Tuning a minibinder against an OmpH family protein

The target is an OmpH family outer membrane protein from unclassified Flavobacteriaceae, possibly one domain of it: MVLAQNRARIGFMDMDRVLENLNDYKDANAALEDKISFWKEEIRNKQTKIDELQQKLDLERPLLTEELIEEREEDIAFEQEELNTYQQKRFGPQGDWLAQKVIFIQPIQDKILEAVKEVAENRKLDYVFDRSAEILVFHSEKKYDISSLVVKYINQKDKKKAREELVESRKQEQNAARQKVLEKRKREMDSIRKAKASEQK

The starting minibinder is: SENEEIVRERFEEIAEKVIKKNPDMSVDQIRFLLRRKLEKEVAIAYRRGLLPFLKADEIMDEVIDEAIEYYKELKKR

Here is the predicted structure of the unmutated complex.
Amino acid sequence: MVLAQNRARIGFMDMDRVLENLNDYKDANAALEDKISFWKEEIRNKQTKIDELQQKLDLERPLLTEELIEEREEDIAFEQEELNTYQQKRFGPQGDWLAQKVIFIQPIQDKILEAVKEVAENRKLDYVFDRSAEILVFHSEKKYDISSLVVKYINQKDKKKAREELVESRKQEQNAARQKVLEKRKREMDSIRKAKASEQK
Amino acid sequence: SENEEIVRERFEEIAEKVIKKNPDMSVDQIRFLLRRKLEKEVAIAYRRGLLPFLKADEIMDEVIDEAIEYYKELKKR
Repeated sequence: MVLAQNRARIGFMDMDRVLENLNDYKDANAALEDKISFWKEEIRNKQTKIDELQQKLDLERPLLTEELIEEREEDIAFEQEELNTYQQKRFGPQGDWLAQKVIFIQPIQDKILEAVKEVAENRKLDYVFDRSAEILVFHSEKKYDISSLVVKYINQKDKKKAREELVESRKQEQNAARQKVLEKRKREMDSIRKAKASEQK
Repeated sequence: SENEEIVRERFEEIAEKVIKKNPDMSVDQIRFLLRRKLEKEVAIAYRRGLLPFLKADEIMDEVIDEAIEYYKELKKR
């Protein structure tokens, strides 16, 4: 009953390698890094302000009344709380950093999942496991690794889409140029007609 | 600093695993991968109250720079 034996055809993929070989992923990371760098600089500026206020208070403390010292300490505490709130907003457990990561990366993950589905169908694979996940994999043969095929599929689809978008853009430019010529001719004919009407009077 | 050393050691462990698992990436690729893996750990260290965010981020950058220099030396051999 060898013909009744069902063997699962299993493929492997390394998500880390796929992502690091996709230009869209690199572009998304660059955009995300720009936002993160801005937020880090804002935090750094706020921390510097607090440090300067604290240093100034420490130097001036012997010259200040207790009331003035307390006021300075309250100002510093306020600035520290504002910094803490800003840090939580951007980098806390549900911070903007994680939300932005989802927005930039989700479309890329969707493209990879589509590519994995197509490659798996073409190779007649029943399952594809992500080697970079926390699943323990002791060994897998290189011939069962579809990472390069997934990257190739995505790149081919992106090139086809880019070509199609260029053709459509040129078509729209041609249509816009033709409409401009037609409007110019209409204005010229109207001007000639008005000029002739003025001559007869 | 005891928290700084704990966090640094954790980041170094992760960086070693990433390098060992990926000996054939370009330097640019391994740098991006290291950052992706360690950014999660920066967030964890901050969330657990081990370090202020900027200090954990600074340690990540230092660990990545050191790991990249080590990786470059491995590729020369």

All structures and binding effects described here are predicted by computer, and none has been measured.

1. Q: Binder L54, in helix 3, packs against target I43 and R44. What does L54E do? A: The mutant scores far below the parent sequence (the best design so far) and has no reliable pose. A charged group probably sits poorly against I43, even with R44 nearby.

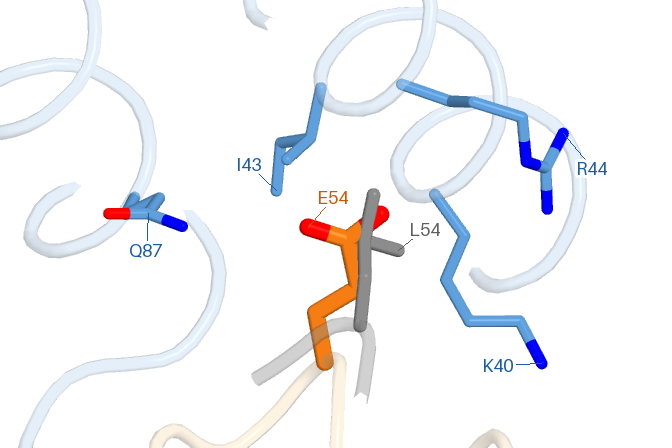
L54E near target K40, I43, R44 and Q87, with the old side chain gray, the new one orange and target residues blue. Here and below, any dashes link polar atoms that lie close in one sampled model; the text goes by what most predictions agree on, which may be fewer bonds.

2. Q: What if the same leucine, lying on target I43 and R44, shrinks through L54A? A: This is a predicted loss, and the binder cannot be placed with confidence. Alanine is nonpolar but likely too short to fill the space.

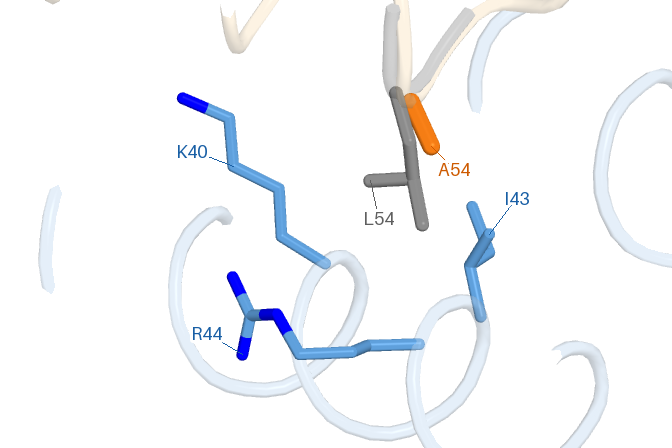
L54A with target K40, I43 and R44.

3. Q: Binder L33, in helix 2, rests against target D16 and E20. How does L33Y fare? A: It ranks worse, with no dependable pose. The larger ring may not fit there.

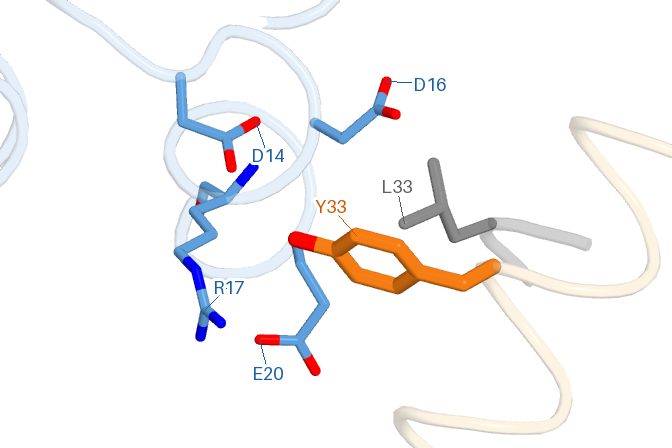
L33Y beside target D14, D16, R17 and E20.

4. Q: Binder F53, in helix 3, packs against target K40 and F91. What comes of F53M? A: The modelled interaction gets much weaker, and the pose becomes uncertain. Flexible methionine probably cannot replace a flat ring against F91 and the hydrocarbon stem of K40.

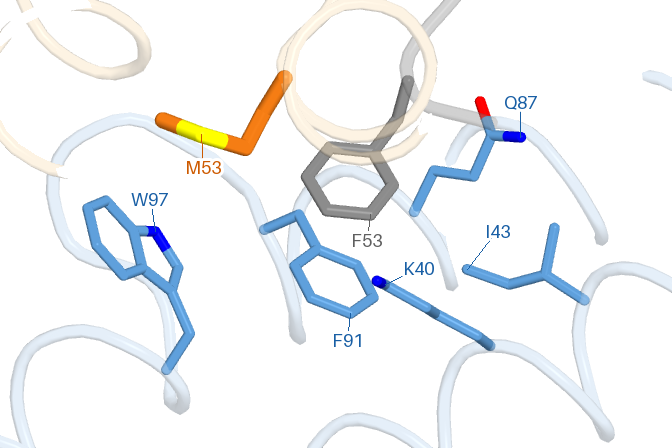
F53M among target K40, I43, Q87, F91 and W97.

5. Q: Binder Q29, in helix 2, lies against target E20 and hydrogen-bonds to its backbone and to N21. What is the effect of Q29N? A: The score hardly moves, and the mutation is not kept. The shorter amide bonds to target K26 instead, and binder F32 also packs there, perhaps offsetting the lost contacts.

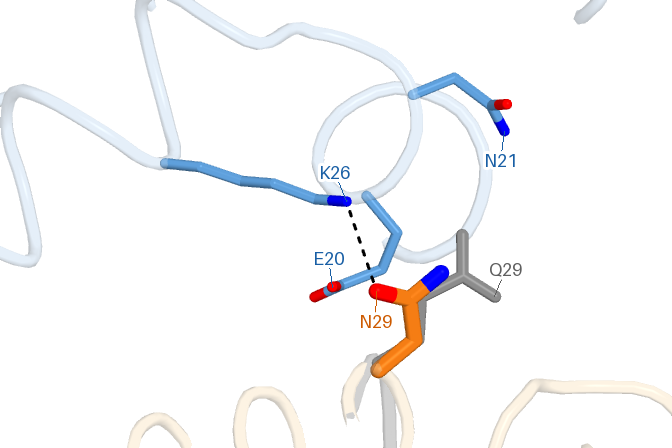
Q29N with target E20, N21 and K26.

6. Q: Binder E39, in helix 2, forms a salt bridge with target K101 but sits near the like charge of E33. What does E39D change? A: It is predicted to be harmless but no better, so E39 stays. Aspartate only grazes target K40 and W97, while binder Q29 loses its bond to N21 and L33 its packing on E20. Shedding both an attraction and a repulsion may even out.

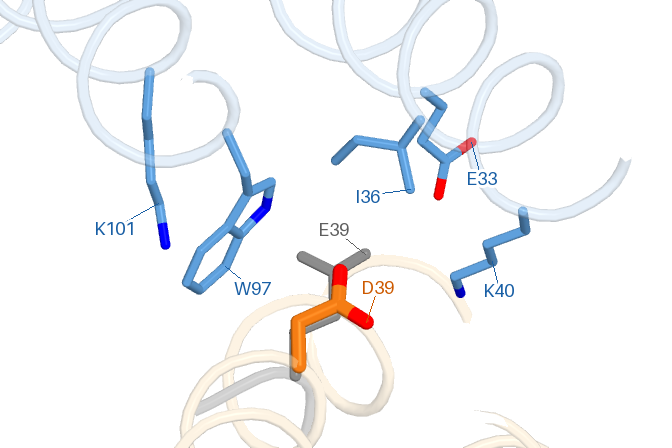
E39D near target E33, I36, K40, W97 and K101.

7. Q: Binder R36, in helix 2, makes a salt bridge with target D16 and a hydrogen bond to Y25. How does R36I compare? A: It ranks about level and is set aside. Isoleucine and binder F32 both pack against target Y25 and N29, and binder R35 meets E33. This may compensate for losing the arginine's bonds, both hydrogen bonds of Q29, and the contact of L33 with E20.

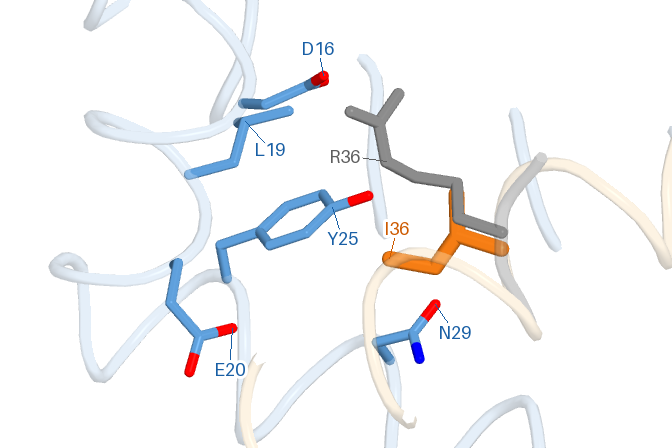
R36I with target D16, L19, E20, Y25 and N29.

8. Q: Binder D57, in helix 3, lies against target K40 and forms a salt bridge with it. What follows from D57T? A: A large predicted loss, with no trustworthy pose. Neutral threonine cannot pair with the lysine's charge, which suggests that this bridge helps anchor the helix.

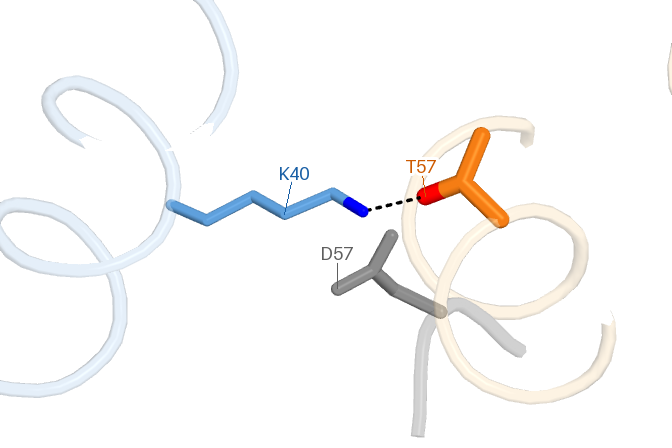
D57T next to target K40.

9. Q: Back at binder L54, which packs on target I43 and R44, what does L54M do? A: It scores about the same, and leucine stays. Methionine packs against target K40 and I43. Taken with the glutamate and alanine mutants, this points to a need for a sizeable nonpolar side chain.

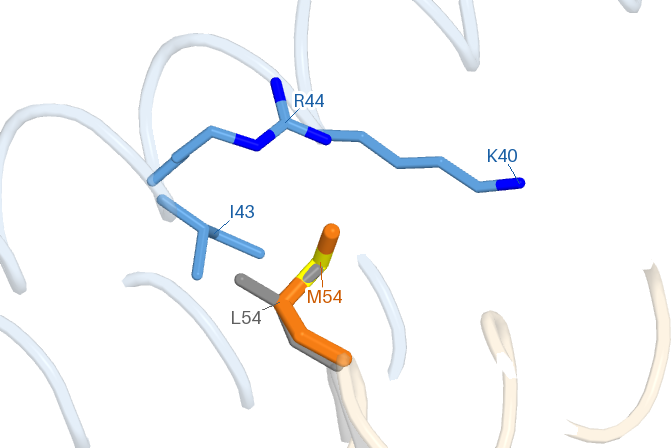
L54M with target K40, I43 and R44.

10. Q: How does F53R fare, putting arginine in place of the binder ring that contacts target K40 and F91? A: It scores far below the parent sequence and yields no convincing pose. Like methionine, arginine lacks the ring, and its charge may also repel K40.

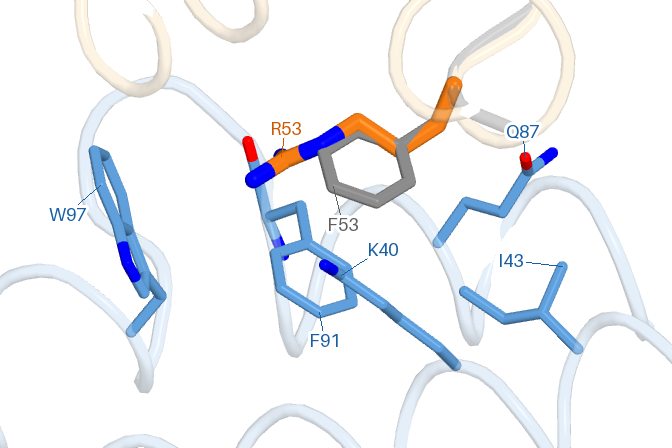
F53R, overlaid on the parent sequence's pose, among target K40, I43, Q87, F91 and W97.

11. Q: Binder R47, in helix 2, packs against P93 in a target loop. What is the result of R47Q? A: The modelled interaction gets stronger, and this mutant becomes the parent sequence. Glutamine packs on target G92 and P93 and hydrogen-bonds to the backbone of F91 and G92, so its amide seems well matched to the loop. Elsewhere, binder E39 trades target K101 for K40, F53 gains I43, R35 meets E33, and L33 leaves E20.

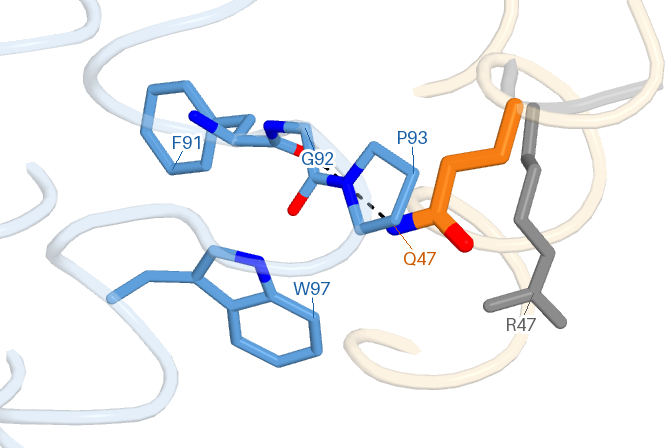
R47Q beside target F91, G92, P93 and W97.

12. Q: Binder E39 now pairs with target K40 and remains near the like-charged E33. What happens with E39F? A: It ranks better and is carried forward along with R47Q. Phenylalanine packs against target I36, K40, F91 and W97, though binder R35 loses its contact with E33. The ring likely fills a largely hydrophobic patch that neither glutamate nor aspartate could use, and it removes the repulsion.

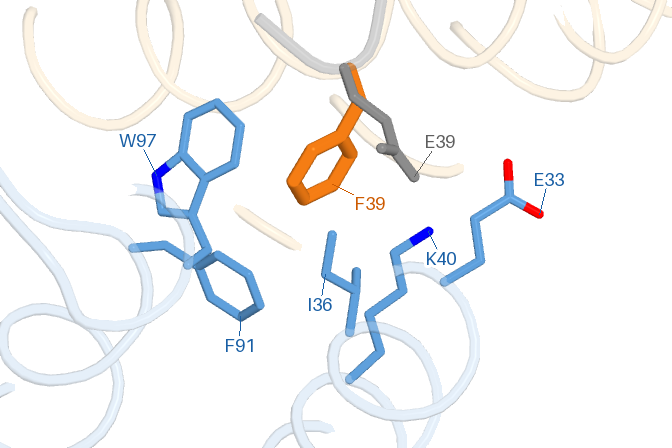
E39F among target E33, I36, K40, F91 and W97.

13. Q: Binder Q47 bonds to the backbone of target F91 and G92 and packs on G92 and P93. What does Q47F bring? A: The mutation is predicted to be very harmful, so glutamine remains. The ring retains only the contact with P93, as arginine had, which suggests that the backbone hydrogen bonds are what count here.

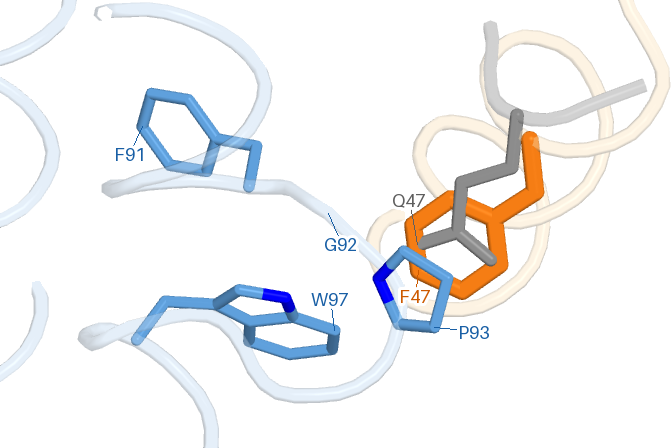
Q47F with target F91, G92, P93 and W97.

14. Q: The binder's own K40, in helix 2, only brushes target W97. How does K40Y rank? A: About even with the parent sequence, which is left as it is. Tyrosine makes equally little contact with W97, so the position appears peripheral. Binder K21 gains a hydrogen bond to the backbone of target R131, with no evident benefit.

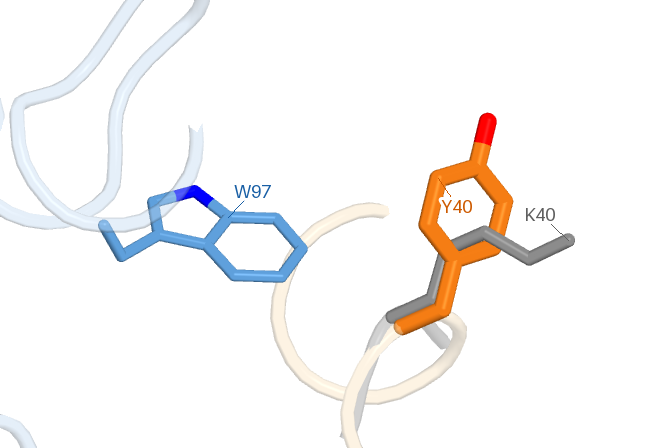
Binder mutation K40Y near target W97.

15. Q: Binder F32, in helix 2, makes only glancing contact with target E20. What comes of F32S? A: A predicted gain, and the mutation is kept. Serine hydrogen-bonds to E20, binder Q29 packs on E20, and binder K21 bonds to the backbone of target R131. A small hydroxyl-bearing side chain probably suits this acidic neighbor better than a ring does. The K21 bond is a less likely cause, since it also appears with K40Y.

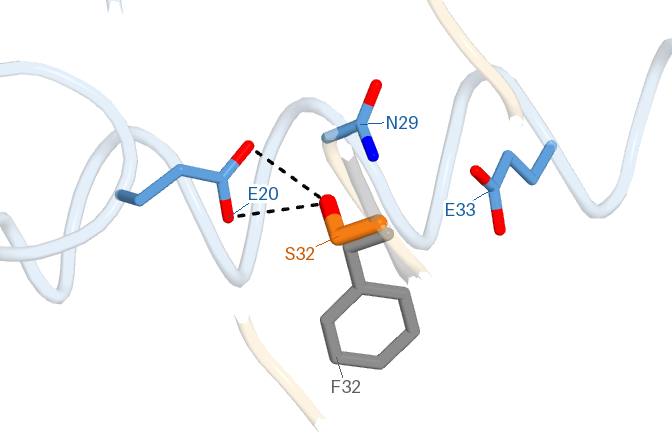
F32S with target E20, N29 and E33.

The best design combines R47Q, E39F and F32S, scores far above the starting design, and has a confidently predicted interface: SENEEIVRERFEEIAEKVIKKNPDMSVDQIRSLLRRKLFKEVAIAYQRGLLPFLKADEIMDEVIDEAIEYYKELKKR

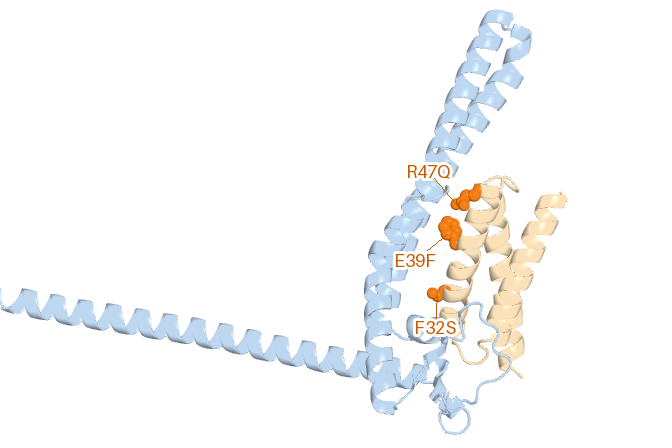
The final complex, with the target pale blue, the binder pale orange and the side chains that differ from the start as orange spheres.

For this target, the predictions favor nonpolar packing on the surface formed by its I36, I43, F91, W97 and the stem of K40. That means phenylalanine at binder positions 39 and 53, and leucine or methionine at 54. Beside this patch, they favor aspartate at binder 57 to pair with target K40 and R44, and glutamine at 47 to bond with the backbone of target F91 and G92.

Around target D16 and E20, they favor serine at binder 32 and leucine over tyrosine at 33. Binder positions 29, 36 and 40 tolerate the substitutions tried. The changes to avoid, by these predictions, are removing the ring at 53, shrinking or acidifying 54, removing the charge at 57, and replacing the amide at 47 with a ring.